User: What surface does the binder cover? The target is a gamma-butyrobetaine hydroxylase-like N-terminal domain-containing protein from the Bacteroidota/Chlorobiota group.

Target: MNEIIKKPKKLHRPKPYLLQSEWEDGSIYTIKIQTFRDKCPCAECSGEAMPSIDGQNRFFAGLNTMKPGKYELKSLKAVGNYGVQPAWGDGHDAGLYTWDILLDIFVANNLTQEEIDELDKKSANATKN

Starting minibinder: GPSSFSRNEAYHLRNYLRILERAAEAGDLPGISPESFRGLSLEERYAAARAAYRRLRRYLRAR

Modelled complex:
């Protein structure tokens, strides 16, 4: 039986393209904002046609990869004492990330310092033009 | 799993069940017992979990 995962001590963006968490045990993880959105727990975030459980394909309402602001995090709202609900620039707010789901995403997708440095370099070059 | 049950459906089912369990522990899961999902087939469980998640979202929005 697993321990209850508590709210992280810190959850913030060191850069607009990164999300960083610090947990009770002192662990610090950093992921891309894109990854945070792409790992949303709700099915609506996939945006692809998916088989239904009754064997019929579902049509999705539109192409989720074409919406402006898909990776623009607007806010994070706490949900009780067990998770957060992000709101995105494309209007999506259906995801509910409980602390255990959030931690699993961070652990599985944690960036190395070398990867962070590379993203920082790409961002600096983009702003020069 | 079942011939129509995709990897994406399995990912979302697992997430729905974890969310519903946390909500039930907090008293935020009106009229739904996650224990009732155990005897269902994968397709039945997915449909029940998705419906329960949508009800939870409406409940939280109204609060």
């Amino acid at each position: 039986m697993n321990e209850i995962i508590k709210k992280p001590k810190k959850l913030h963006r060191p850069k607009p393209y990164l999300l960083q968490s610090e947990w009770e045990d002192g662990s610090i993880y950093t992921i891309k904002i894109q990854t945070f959105r792409d790992k949303c727990p709700c099915a609506e975030c996939s945006g692809e046609a998916m088989p239904s459980i009754d064997g019929q394909n579902r049509f999705f309402a539109g192409l989720n990869t074409m919406k402006p602001g898909k990776y623009e995090l607007k806010s994070l709202k706490a949900v009780g004492n067990y998770g957060v609900q992000p709101a995105w620039g494309d209007g999506h707010d259906a995801g509910l990330y409980t602390w255990d789901i959030l931690l699993d995403i961070f652990v599985a997708n944690n960036l190395t310092q070398e990867e962070i440095d590379e993203l920082d370099k790409k961002s600096a070059n983009a702003t020069k033009n | 799993g079942p011939s129509s049950f995709s990897r994406n459906e399995a990912y979302h089912l697992r997430n729905y069940l974890r969310i519903l369990e946390r909500a039930a522990e907090a008293g935020d899961l009106p009229g739904i017992s996650p224990e009732s999902f155990r005897g269902l087939s994968l397709e039945e469980r997915y449909a029940a979990a998705r419906a329960a998640y949508r009800r939870l979202r409406r409940y939280l929005r109204a609060r």

Model: Its first helix lies across target P41, C42, A43, T98 and I101, reaching Y82 and the acidic D100 and D104. Its second covers target V79 and the loop from D93 to L96. All structures and binding effects here are predicted, not measured.

User: True or false: with the binder substitutions E9->S + L60->Y, predicted binding falls below the starting design's.

Model: True, far below. Binder E9 has no steady contact, while L60 rests against target V79. Tyrosine may be too bulky there, but the variant has no reliable placement, and either substitution could be responsible.

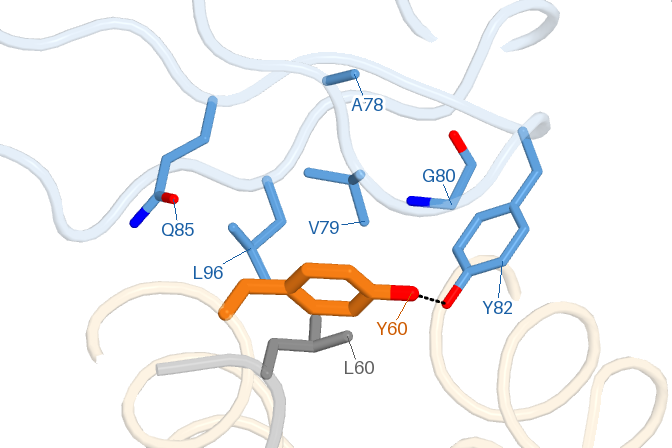
L60->Y near target V79, Y82 and L96, with the old side chain gray, the new one orange and target residues blue. Throughout, dashed lines are the polar contacts of just the one model drawn; only those that persist from model to model count as bonds in the text.

User: Is predicted binding gained or reduced with R18->Q + A23->P?

Model: Greatly reduced. Binder R18 forms salt bridges with target D100 and D104, which neutral glutamine cannot make. Binder A23 touches target Y82 from within a helix that proline could distort. Both are plausible causes.

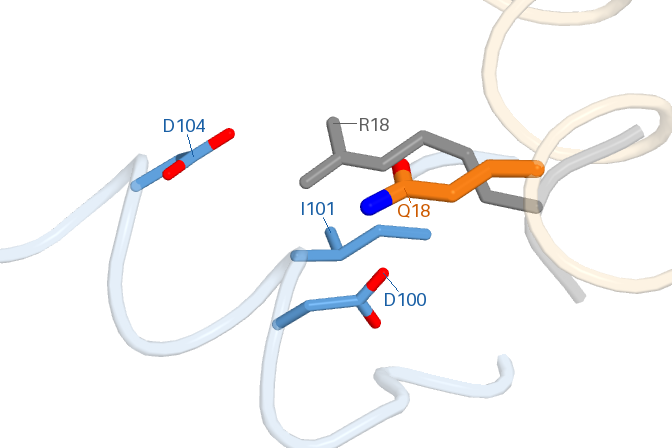
R18->Q laid onto the earlier pose, near target D100, I101 and D104.

User: Does A23->L alone undermine the running best's predicted binding?

Model: Yes, severely. Binder A23 fits its methyl group against target Y82, and with leucine no convincing complex emerges. The space probably suits only a small side chain.

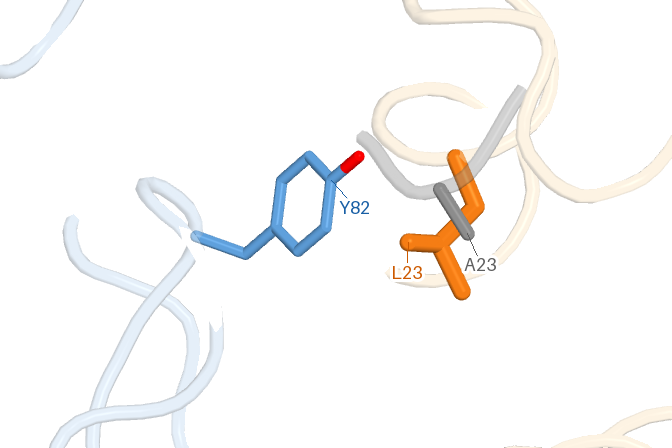
A23->L beside target Y82.

User: True or false: R18->P + R57->L weakens predicted binding.

Model: True, drastically. Proline removes the charge facing target D100 and D104 and may kink the first helix. Leucine cannot reproduce binder R57's hydrogen bonds to the backbone of target D93 and A94. This trial cannot separate those effects.

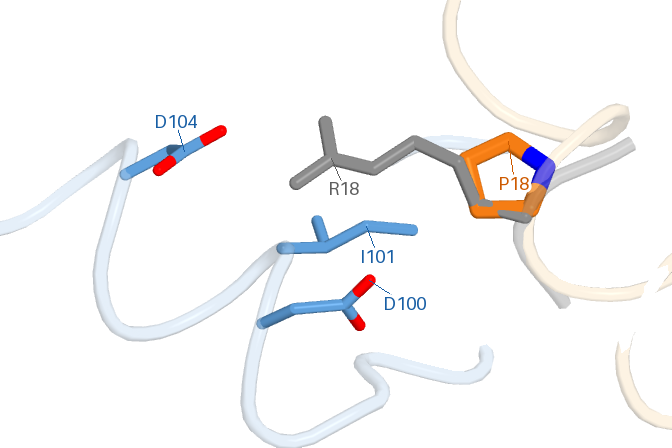
R18->P laid onto the earlier pose, near target D100, I101 and D104.

User: Does E9->V + A47->E raise or lower expected binding?

Model: It lowers it sharply. Neither binder position has a steady target contact beforehand, and the variant's placement is uncertain, so contacts offer no explanation.

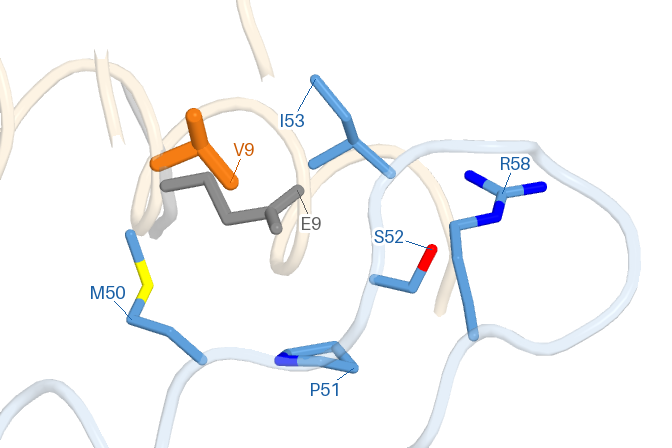
E9->V near target M50, I53 and R58.

User: Does Y16->F + Y46->L undercut the running best?

Model: Yes, predicted binding drops steeply. Binder Y16 lies against target C42 and hydrogen-bonds to the A43 backbone, while binder Y46 only grazes A43. Phenylalanine lacks the hydroxyl and leucine the ring, but which matters is unresolved.

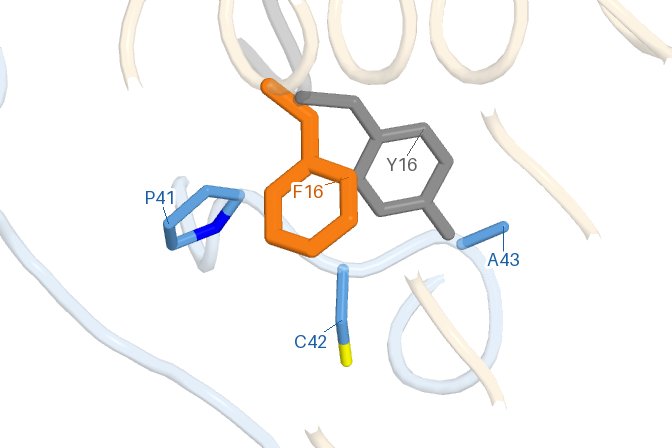
Y16->F laid onto the earlier pose, near target P41, C42 and A43.

User: True or false: H12->N is predicted to bind less well than the running best.

Model: True, much less well. Binder H12 hydrogen-bonds to target C42's backbone and nestles against C42 and A43. Asparagine can also hydrogen-bond, yet gives no dependable binding arrangement, suggesting that histidine's reach or ring shape matters.

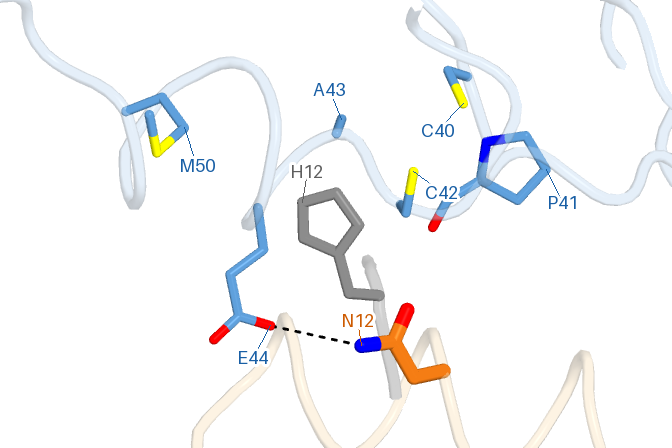
H12->N near target P41, C42 and A43.

User: Is modelled binding gained or reduced with E9->Y + R61->K?

Model: Reduced. Binder Y9 finds a new contact with target M50, but K61, although still positive, loses R61's salt bridge to target D93. Binder H12 also lets go of target C42. Those losses seem to outweigh the gain.

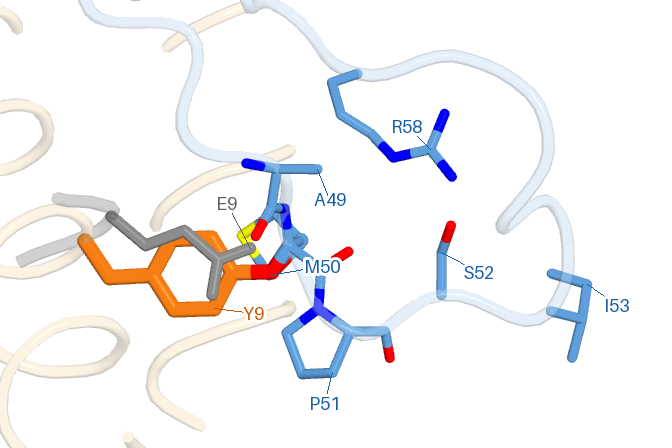
E9->Y near target M50, P51 and I53.

User: Does S4->M + E43->M set the running best back?

Model: Yes, predicted binding weakens. Neither binder position steadily touches the target before or after, yet the binder shifts. Its Y16 gains contacts with target A43 and S46, and its R50 bonds to the A43 backbone, while its H12 loses hold of C42 and A43. That loss may explain the decline.

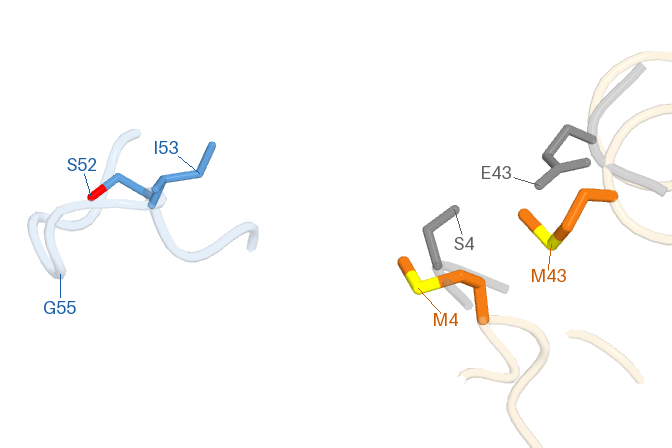
S4->M + E43->M, with target S52, I53 and G55.

User: True or false: L60->E lowers predicted binding.

Model: True, by a wide margin. Binder L60 makes a hydrophobic contact with target V79, and the glutamate variant has no trustworthy fit. Placing a charge against that nonpolar patch is probably costly.

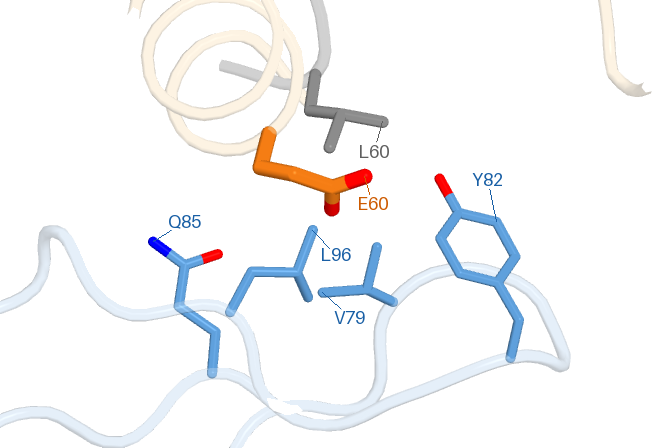
L60->E laid onto the earlier pose, near target V79, Y82 and L96.

User: Is predicted binding gained or reduced with I32->F + R57->L?

Model: Gained, and this becomes the running best. Binder position 57 gives up its backbone hydrogen bonds to target D93 and A94, but leucine sits against A94 and L96. Binder L56 and L60 now meet target L96 too, forming a hydrophobic cluster. Binder position 32 makes no steady target contact either way, though F32 could help indirectly. The result also points to R18->P as the likelier culprit in the earlier pairing with R57->L.

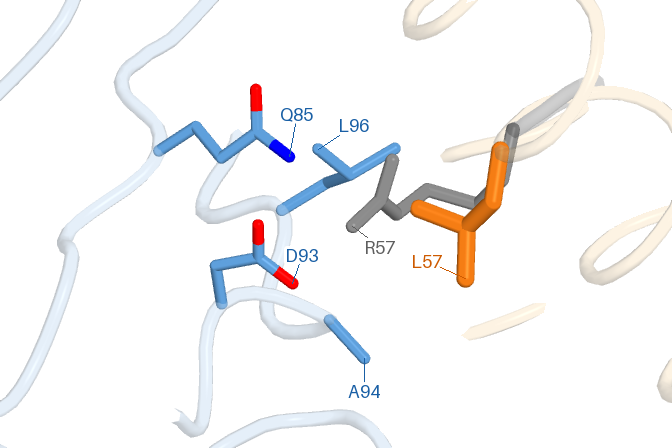
R57->L near target D93, A94 and L96.

User: Does Y16->V + Y46->F undermine that running best?

Model: No, it builds on it in the predictions, and both substitutions carry forward. Binder V16 touches target A43, giving up tyrosine's hydrogen bond and C42 contact, while F46 brushes target S46. Binder N8 gains a hydrogen bond to the S46 backbone, and binder H12 trades packing against C42 and A43 for C45. Binder R50 loses a salt bridge to target E44.

So Y16's hydroxyl is dispensable here. The smaller valine may let the helix settle differently, though neither substitution is tested alone.

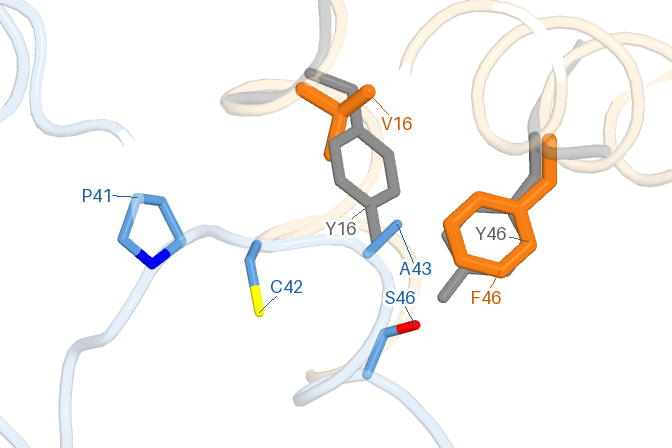
Y16->V + Y46->F near target C42, A43 and S46.

User: True or false: R22->V + A23->Y costs predicted binding.

Model: True, heavily. Binder R22 lies along target Y82 and T98 and pairs with D100, a reach and charge valine lacks. Tyrosine at binder position 23 may also crowd target Y82, as leucine seemed to.

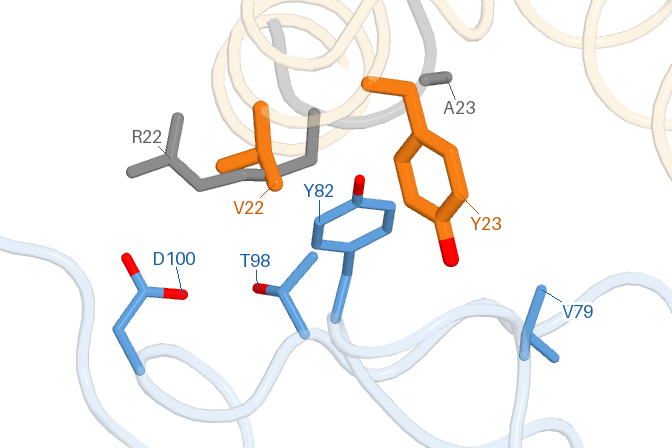
R22->V + A23->Y near target Y82, T98 and D100.

User: Does expected binding rise or fall with A26->D + F46->Y?

Model: It falls a long way. Aspartate puts a charge where binder A26 meets the ring of target Y82. Binder F46 only skims target S46, and earlier designs accommodate tyrosine there, so A26->D is the stronger suspect, though unproven.

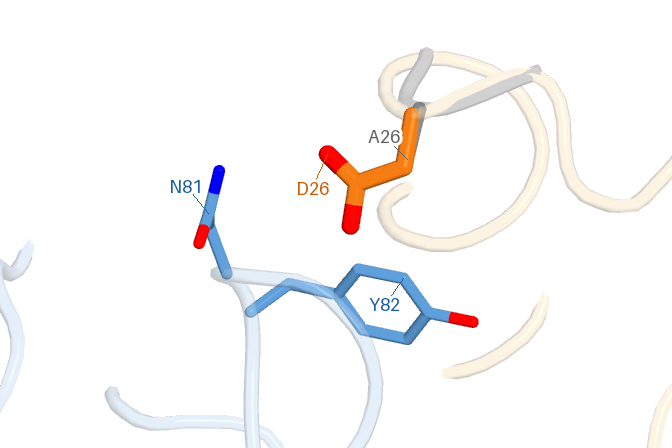
A26->D laid onto the earlier pose, near target N81 and Y82.

User: Does R18->V + R22->V erode the running best?

Model: Yes, predicted binding is far poorer. These binder arginines supply the salt bridges to target D100 and D104. Valines would leave that acidic patch unpartnered, and they also favor helices less.

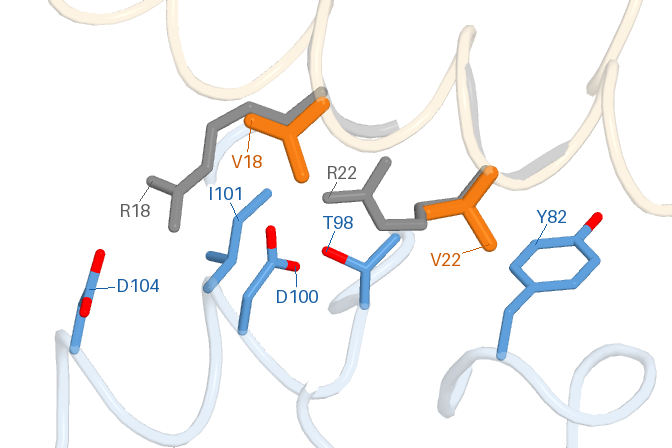
R18->V + R22->V laid onto the earlier pose, near target Y82, D100 and D104.

User: True or false: with R45->L, predicted binding slips below the running best.

Model: False; it improves, and the substitution is kept. Neither residue at binder position 45 steadily contacts the target, but binder R50 now leans against target A43. The benefit looks indirect, perhaps through how the second helix sits.

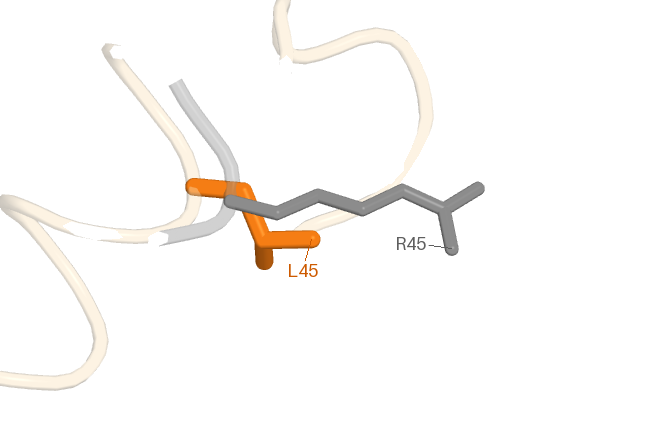
R45->L, with no target residue close enough to be drawn.

User: Is predicted binding gained or reduced with E9->S + P34->E?

Model: Much reduced. Neither binder residue has a steady target contact to lose, so the cause is unclear. Replacing the loop proline could loosen the fold. Every variant changing binder E9 also fares worse, but always alongside another substitution.

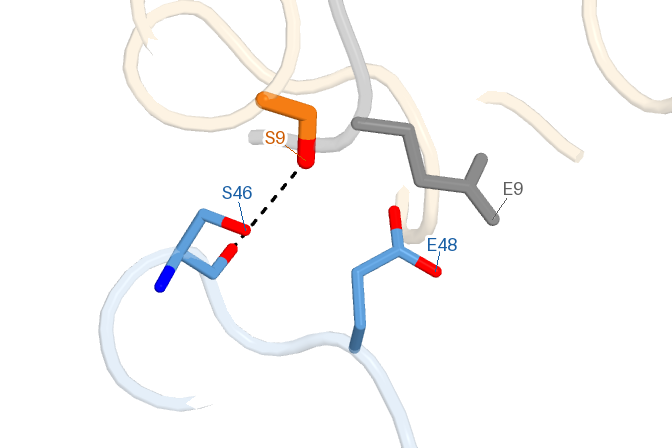
E9->S near target S46 and E48.

User: Which design comes out best, and what does this target want?

Model: The best carries Y16->V + I32->F + R45->L + Y46->F + R57->L. Its modelled interface is confident, and its predicted binding is far better than the starting design's.

Best design: GPSSFSRNEAYHLRNVLRILERAAEAGDLPGFSPESFRGLSLEELFAAARAAYRRLLRYLRAR

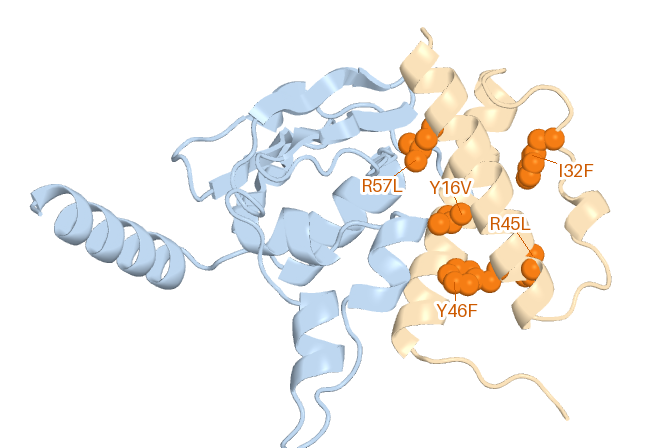
The whole final complex, with the target pale blue, the binder pale orange and side chains that differ from the start as orange spheres.

On the binder's first helix, the predictions favor histidine at 12, bonding to the target backbone at P41, C42 and C45, and arginines at 18 and 22, facing target D100 and D104. Binder I19 supplies a hydrophobic contact with target P41, L96, T98 and I101, although it is never varied. Small alanines at binder positions 23 and 26 suit target Y82.

On the second helix, they favor leucines at 56, 57 and 60 around target L96, with L60 also covering V79. Binder Y53 bonds to the backbone of that target loop, and R61 pairs with target D93. Binder V16 with F46 suits the surface at target A43 and S46, while L45, and possibly F32, help indirectly.

The predictions argue against bulk at binder position 23, acidic residues at 60 and probably 26, prolines within the first helix, and replacing H12 or the arginines facing the acidic patch. Positions without target contacts need care too, since changing them can move predicted binding in either direction.